User: My target is a virion structural protein. What site does this nanobody face?

Target: MILRQLGSNQTELSLNNGNSIFFSYETPVAGFDAEDGFFKTETYYSKTTSRHINQYFKHVDENDINVVPDEYIVALVNHDVK

Starting nanobody: QLQLVESGGGLVQAGGSLRLSCTASGFTFRMGWFRQGPGKEREFVASISYLGWRINYADSVKGRFTISRDNAKNTLYLQMNSLKSEDTAVYYCAAIQLHNPIPPSSELKYIYWGKGTRVTVSS

Predicted starting complex, target first:
């Protein structure tokens, strides 16, 4: 388990199972699922959060990023951080 | 508590097709189909990840069965084509709500199970 500060209010949690979860402030909004690849929330939170997500994925092809409901991301956080 | 309800089973002639459905009462990660034929142990049929990027089939059904899911409807499907008498079984839907490292073909991976739907393939 590795916690990385990527910028102001931008944090990545990397887990031993190959999953990664990106937080804008305290909200999990994006990441990488070892089974299903890159994902981001379908929910609009703010301009700042959208910018954080875009920066997080600056080197990732937009076509490779799956849009998912927040239930999916919350389920990943609850499992992976326990 | 998550509930899984299968439907679409029935009697079909060899060479025919059936489509099974399984509706989940809530969010699921990986889902799968298992089956138990007369006098046999329950065996793996197919499994699919939430976004469908990782799909697994038993060798005996590859090319004939197609697993899919519609996450907006919380529904898992199994399209069964070119059915054989050996496909006669009770088909069970299985799911998890949290990831675990157990292989997708193992019954032990799945926590939630439906009661099954019967498929009979006549010659």
């Amino acid at each position: 388990m590795i916690l990385r500060q990527l910028g102001s209010n931008q944090t990545e949690l990397s887990l031993n199972n190959g999953n990664s979860i990106f937080f804008s402030y305290e909200t999990p909004v994006a990441g990488f699922d070892a089974e299903d690849g890159f994902f981001k929330t379908e929910t609009y939170y703010s301009k700042t959060t959208s910018r954080h997500i875009n920066q997080y994925f600056k080197h990732v092809d937009e076509n490779d990023i799956n849009v998912v409901p927040d239930e999916y991301i919350v389920a990943l956080v609850n499992h992976d951080v326990k | 508590q998550l509930q899984l309800v299968e439907s679409g089973g029935g009697l079909v002639q060899a060479g025919g097709s059936l489509r099974l459905s399984c509706t989940a009462s809530g969010f699921t990660f990986r889902m799968g189909w298992f089956r138990q034929g007369p006098g046999k142990e329950r065996e793996f049929v197919a499994s699919i990840s939430y976004l469908g990027w990782r799909i697994n089939y038993a060798d005996s059904v590859k090319g004939r069965f197609t697993i899919s899911r519609d996450n907006a409807k919380n529904t898992l499907y199994l399209q069964m084509n070119s059915l054989k008498s050996e496909d006669t079984a009770v088909y069970y839907c299985a799911a998890i709500q949290l990831h675990n490292p157990i292989p997708p073909s193992s019954e032990l991976k799945y926590i939630y199970w439906g009661k099954g739907t019967r498929v009979t393939v006549s010659s």

Expert: The site combines a target helix bearing E71, Y72, A75 and L76, the loop after it, and an acidic patch at E35 and D36. Numbering is sequential along each chain and follows no antibody scheme. Every structure and effect on binding here is computed, not measured.

User: What do F27H and R30L do together?

Expert: They are predicted to weaken binding, so the start remains the baseline. Binder F27 lies against target E71, Y72 and A75, and binder R30 forms a salt bridge with target E35. Histidine is more polar than phenylalanine and leucine cannot pair with an acid, but the candidate has no reliable pose to confirm either explanation.

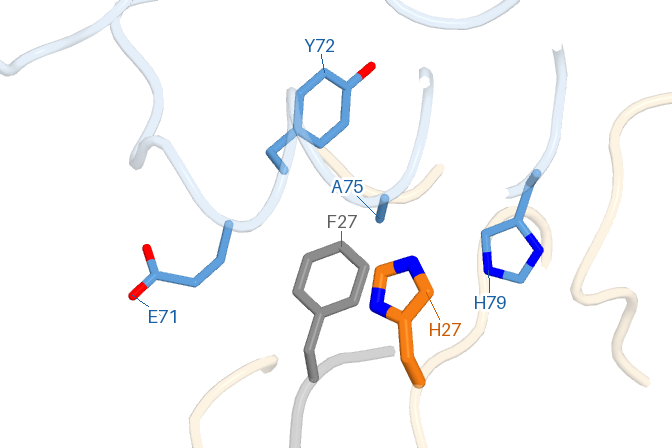
F27H beside target E71, Y72 and A75, with the old side chain gray, the new one orange and target residues blue. These views use one predicted model apiece and draw its polar contacts as dashes; only those that persist from model to model count as bonds in the text.

User: And F29L with Y50V?

Expert: The calculation disfavors this pair. Binder F29 rests on target Y72, A75 and L76, while binder Y50 meets target Y72 and hydrogen-bonds through its backbone to target D36. Smaller side chains may cover the helix less well, though their placement is uncertain.

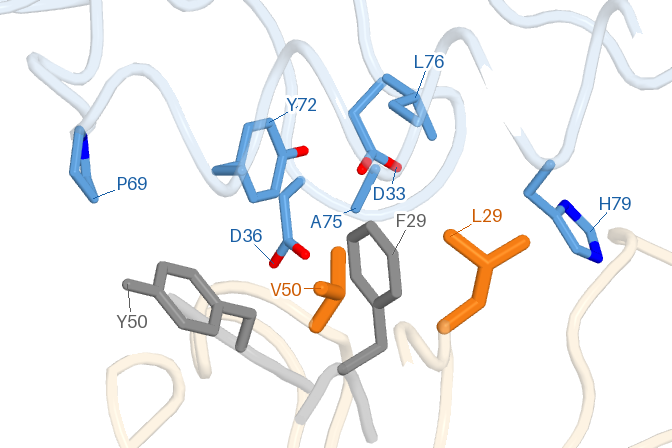
Y50V and F29L near target D36, Y72, A75 and L76.

User: What about L51D and L98V?

Expert: They are predicted to diminish binding. Binder L51 nestles against target D36, N66 and V68, and binder L98 against target H79. No dependable pose emerges, but an aspartate beside target D36 would plausibly trade nonpolar packing for charge repulsion.

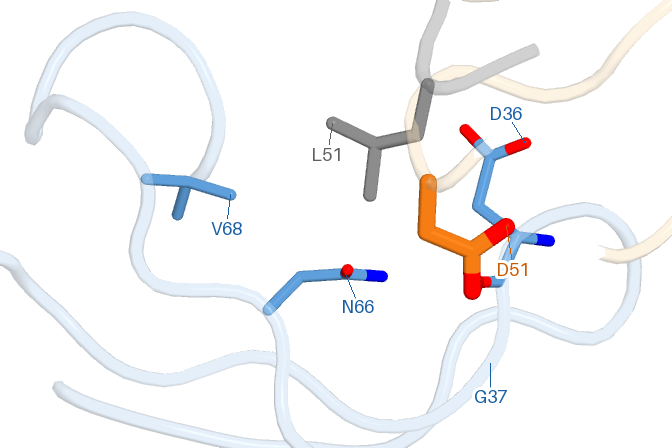
L51D with target D36, N66 and V68.

User: How do W53Y and I111D fare?

Expert: They are predicted to strengthen binding, and both enter the baseline. Binder Y53 keeps tryptophan's backbone bond to target D36 and its packing against D36 and N66, and adds a hydrogen bond to N66. That may explain the gain, since binder position 111 makes no lasting contact before or after, but neither mutation is tested alone.

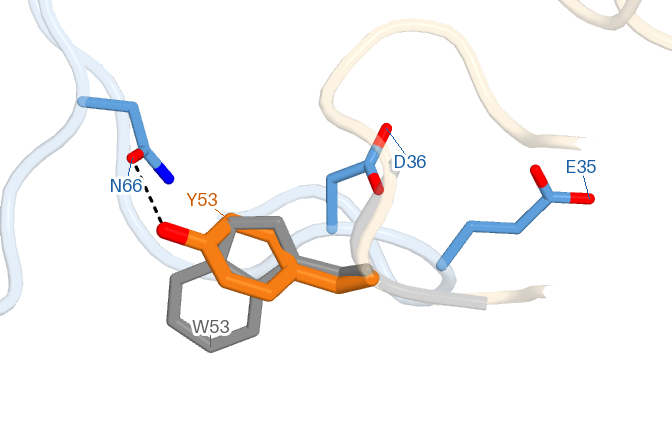
W53Y with target E35, D36 and N66.

User: What happens with F29N and H99W?

Expert: Binding is predicted to weaken greatly. Asparagine is a small, polar substitute for binder F29 on target Y72, A75 and L76. Binder H99 only grazes the target in this baseline, and tryptophan may not fit there. Both readings are tentative, as the new pose is unresolved.

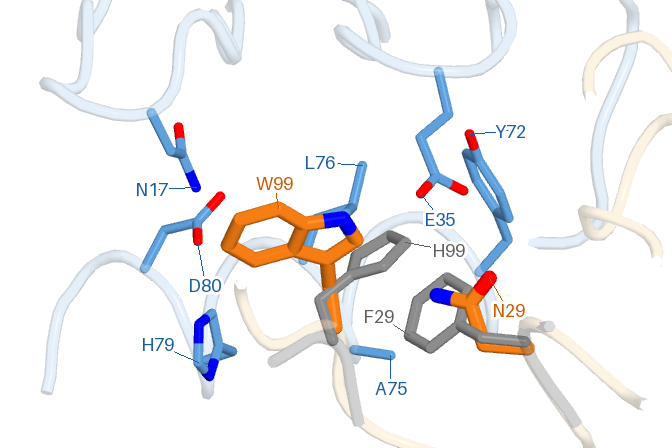
H99W and F29N near target Y72, A75, L76 and H79.

User: And L51K, G52E and L98V?

Expert: This candidate is disfavored. Binder K51 retains target D36 and N66 but loses V68, a natural partner for leucine. Binder E52 brings an acid near target D36, though contact remains faint. Binder V98 gains packing against target H79, apparently too little to compensate.

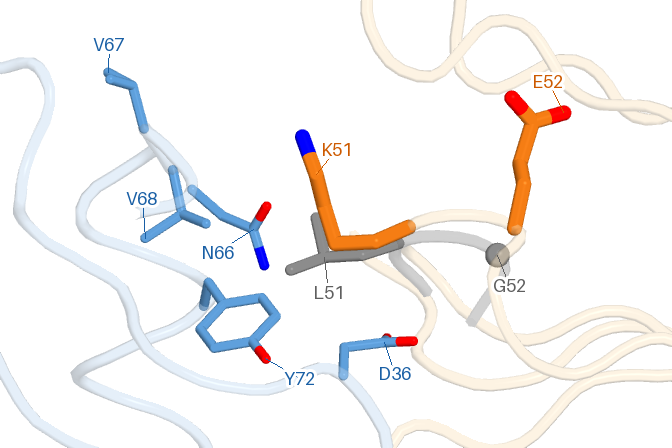
L51K and G52E beside target D36, N66 and V68.

User: What about F27L with L98G?

Expert: Predicted binding is about unchanged, and the baseline stays. Binder L27 keeps target E71 and Y72 while losing A75, suggesting that another hydrophobic residue can do much of phenylalanine's job. Binder L98 has no stable contact to lose here, and glycine just brushes target H79.

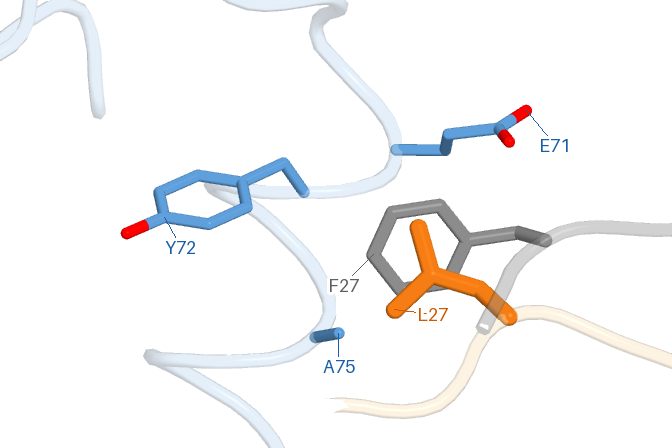
F27L against target E71, Y72 and A75.

User: How about Y53G and H99Y?

Expert: They are predicted to boost binding greatly, and both are carried forward. Where histidine made glancing contact, binder Y99 lies against target N17 and H79, hydrogen-bonds to N17, and makes backbone-to-backbone bonds with target A75 and D80. Binder G53 gives up tyrosine's side-chain contacts but keeps its backbone bond to target D36, and binder G52 gains one, perhaps because the loop bends more freely. Binder L98 also reaches target A75 and binder L108 bonds to target K82, although binder S49 stops packing against target E35. The credit belongs to the pair.

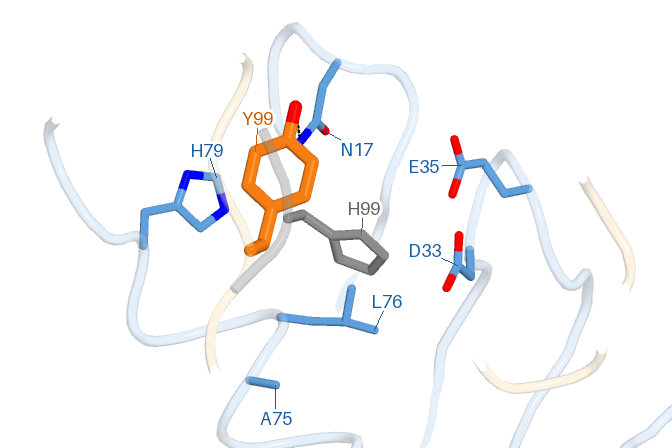
H99Y among target N17, A75, L76 and H79.

User: What do F27R and Y99N do?

Expert: The calculation strongly disfavors them. Binder R27 leaves the helix for target P69. Binder N99 replaces tyrosine's network with a backbone bond to target H79, and binder N100, I102 and L108 let go of target K82. Losing both rings seems to loosen separate parts of the interface.

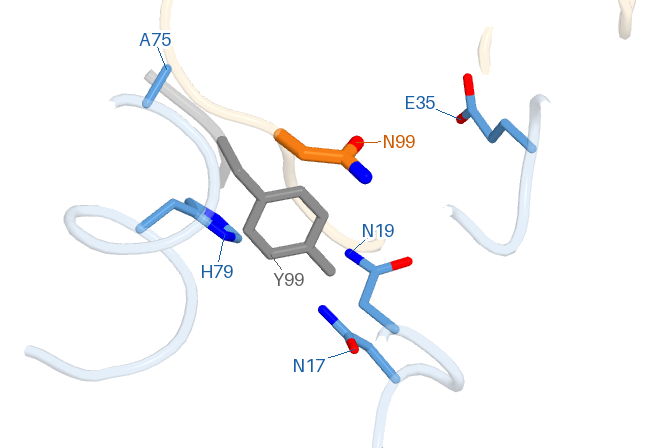
Y99N near target N17, A75 and H79.

User: And G53L with Y110D?

Expert: They are predicted to diminish binding sharply. Binder L53 adds packing against target D36, but binder G52 loses its bond there. Binder D110 drops tyrosine's light touch on target K82, and binder Y99 loses its bond to target N17. Either mutation may unsettle the loops.

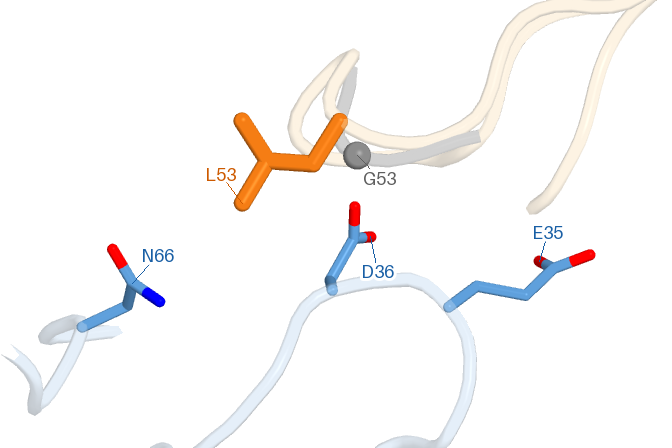
G53L beside target E35, D36 and N66.

User: What about Y50H, L51K and G53K?

Expert: Predicted binding is far weaker. All three binder positions lose their backbone bonds to target D36, and the pose shifts. Binder H50 and K51 settle against target N66, binder K53 pairs with target D64, and binder F27 comes off the helix. New salt bridges apparently cannot replace the original fit.

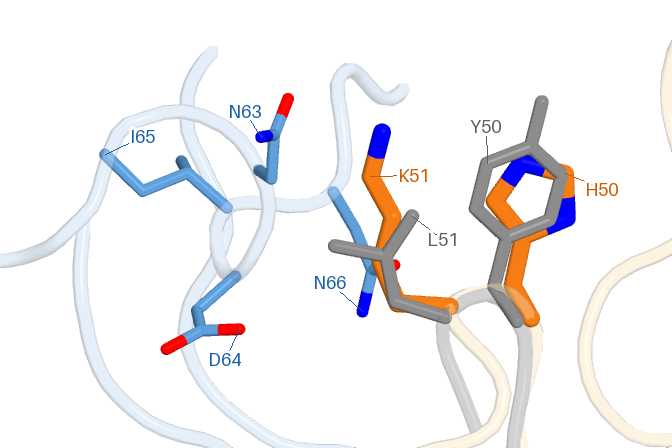
L51K and Y50H near target N63, D64 and N66, with the old binder laid onto the new pose.

User: How do Y99F, N100T and L108Y fare?

Expert: They are heavily disfavored. Binder F99, lacking tyrosine's hydroxyl, loses the bond to target N17 and keeps only its backbone link to target A75. Binder T100 loses asparagine's packing against target D80 and K82, and binder Y108 no longer bonds to K82. The cost may be spread over the whole grip on the target's tail.

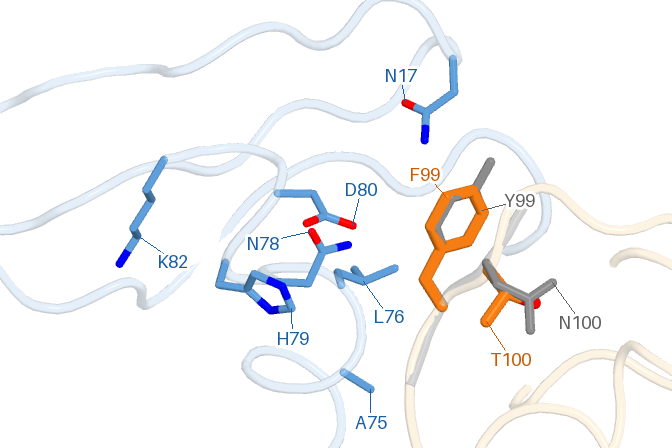
Y99F and N100T with target N17, A75, D80 and K82.

User: And R54S, Y99H and P101D?

Expert: They are predicted to strengthen binding, and all three join the baseline. Binder D101 hydrogen-bonds to target H79, where proline merely skimmed target D80. Binder H99 preserves the bonds to target N17, A75 and D80 and rests against L76 and H79, so histidine engages more fully than it did in earlier surroundings. Binder S54 meets target E35 as arginine did. The new bond is a plausible contributor, but is not isolated.

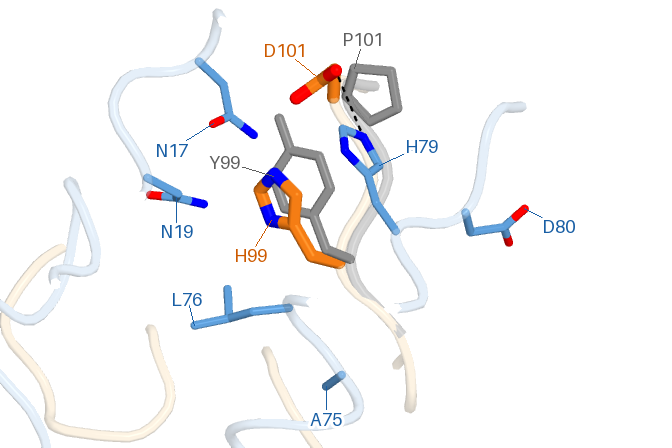
Y99H and P101D with target N17, L76, H79 and D80.

User: What happens with G53V, Y110F and D111G?

Expert: Binding is predicted to weaken substantially. Binder D111 by now forms a salt bridge with target K82, despite lying near the like-charged target D80, and glycine removes it. Binder F110 makes no lasting contact. Binder V53, like leucine before it, presses on target D36 while binder G52 loses its bond, hinting that a side chain here hinders the neighboring backbone.

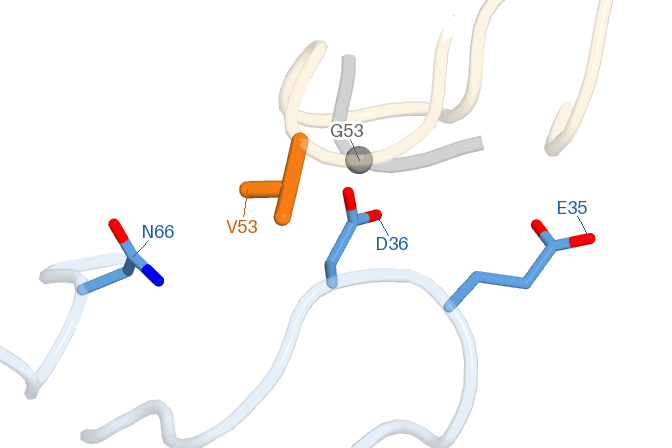
G53V beside target E35, D36 and N66.

User: What about S49I, S54A and L98Q?

Expert: The calculation strongly disfavors this candidate. Binder I49 touches target E35 and D36 but cannot supply serine's hydrogen bond to D36, and binder Y50 loses its bond too. Binder A54 still meets target E35. Binder Q98 trades target A75 for a bond to K82, while binder F27 and F29 also lose A75. Both the acidic patch and the helix appear less well matched.

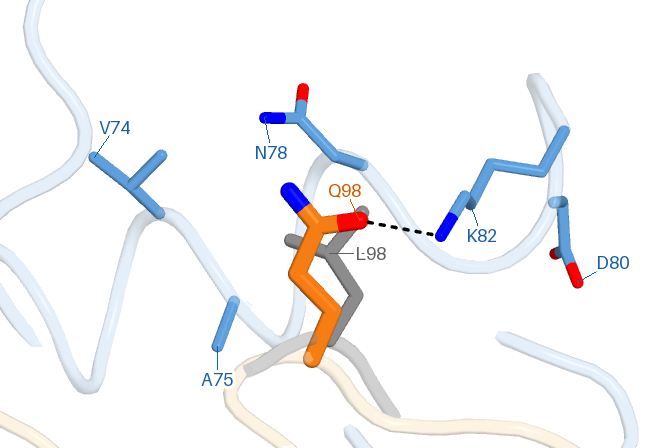
L98Q near target A75, D80 and K82.

User: And F27H with K109G?

Expert: They are predicted to diminish binding greatly. Binder H27 retains target A75 but loses E71 and Y72, consistent with a preference for a hydrophobic residue. Binder G109 loses the backbone bond to target K82, possibly through added flexibility, and binder H99 loses its bond to target N17.

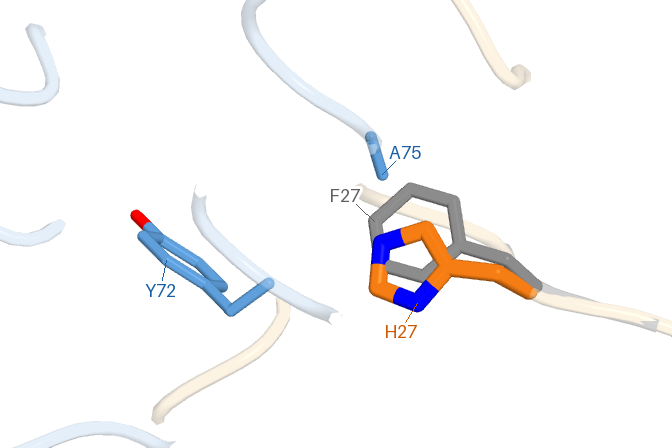
F27H beside target Y72 and A75, with the old binder laid onto the new pose.

User: How about Y50L and Q97W?

Expert: A large loss of binding is predicted. Binder L50 still meets target Y72 but loses P69 and the backbone bond to D36, suggesting that a ring spans this surface better. Binder position 97 stays marginal despite its added bulk, while binder H99 loses its bonds to target N17 and A75.

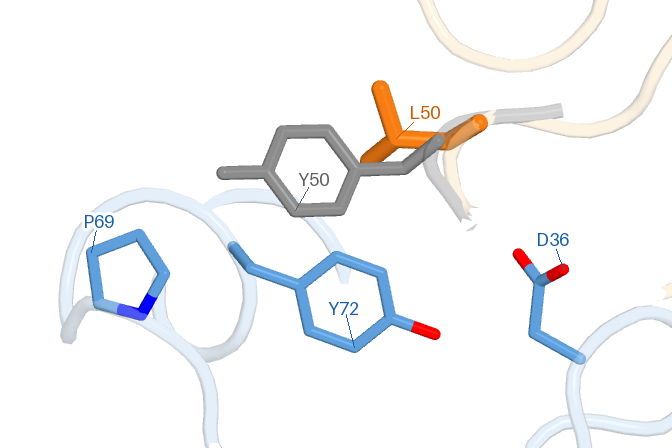
Y50L with target D36, P69 and Y72.

User: What do G52R and K109Q do?

Expert: They are strongly disfavored. Binder Q109 preserves the backbone bond to target K82, whereas binder R52 and Y50 both lose theirs to target D36. That points to arginine distorting the loop, though the pair does not prove it.

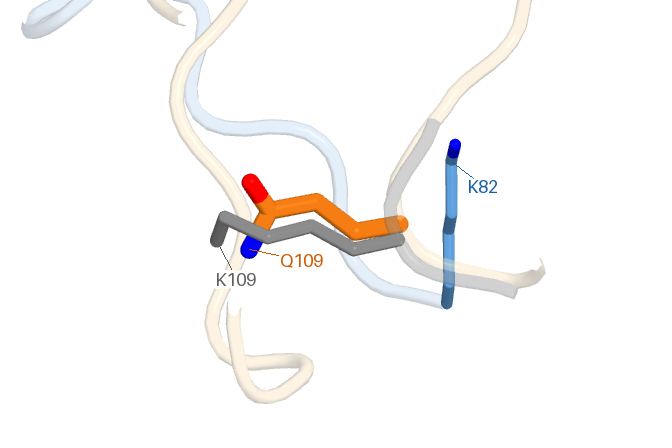
K109Q beside target K82.

User: And Y50F with S54G?

Expert: Predicted binding is essentially level, so the baseline stands. Binder F50 reproduces tyrosine's contacts with target D36, P69 and Y72, suggesting that the hydroxyl is dispensable. Binder G54 has only slight contact with target E35 and D36, at no evident cost.

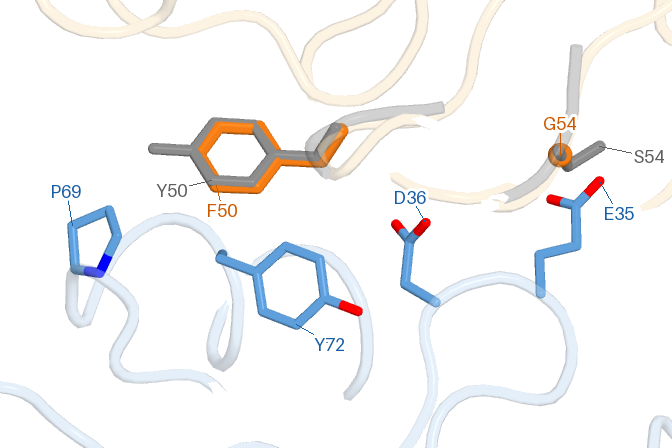
Y50F and S54G with target E35, D36, P69 and Y72.

User: Which candidate is best overall?

Expert: The one carrying W53G, R54S, P101D and I111D, with position 99 back at histidine. It is predicted to bind far more strongly than the start, and its interface is modelled with confidence.

Its sequence: QLQLVESGGGLVQAGGSLRLSCTASGFTFRMGWFRQGPGKEREFVASISYLGGSINYADSVKGRFTISRDNAKNTLYLQMNSLKSEDTAVYYCAAIQLHNDIPPSSELKYDYWGKGTRVTVSS

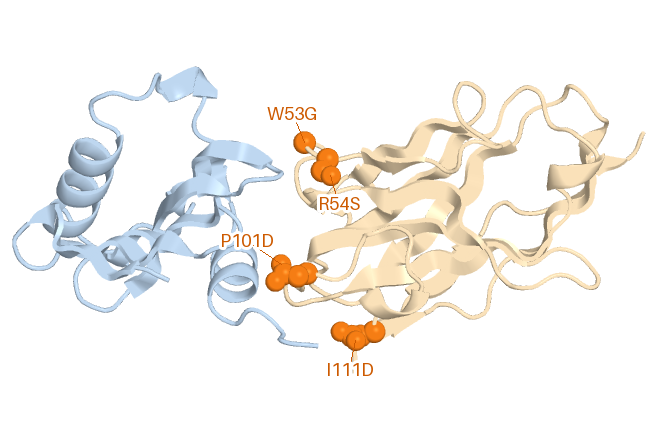
The whole complex, with the target pale blue, the binder pale orange and side chains that differ from the start as orange spheres.

User: What does this target want from a binder?

Expert: The predictions favor three features, each inferred from mutations made in groups. The first is hydrophobic cover for the target helix: phenylalanine or leucine at binder position 27, phenylalanine at 29, and tyrosine or phenylalanine at 50.

The second is a loop that surrounds target D36 with hydrogen bonds, from binder S49 and the backbone of positions 50 to 53. Leucine is favored at 51 and glycine at 52 and 53, with binder R30 pairing with target E35 nearby.

The third is a largely polar grip on target N17 and the tail from H79 to K82. It uses a hydrogen-bonding ring, histidine or tyrosine, at binder position 99, supported by binder N100, D101, D111 and the backbone of 108 and 109.

The predictions argue against polar replacements at binder positions 27 and 29, aliphatic residues at 50, charges at 51 or 52, and renewed bulk at 53. They generally favor preserving the backbone bonds to target D36 over gaining a side-chain contact at their expense.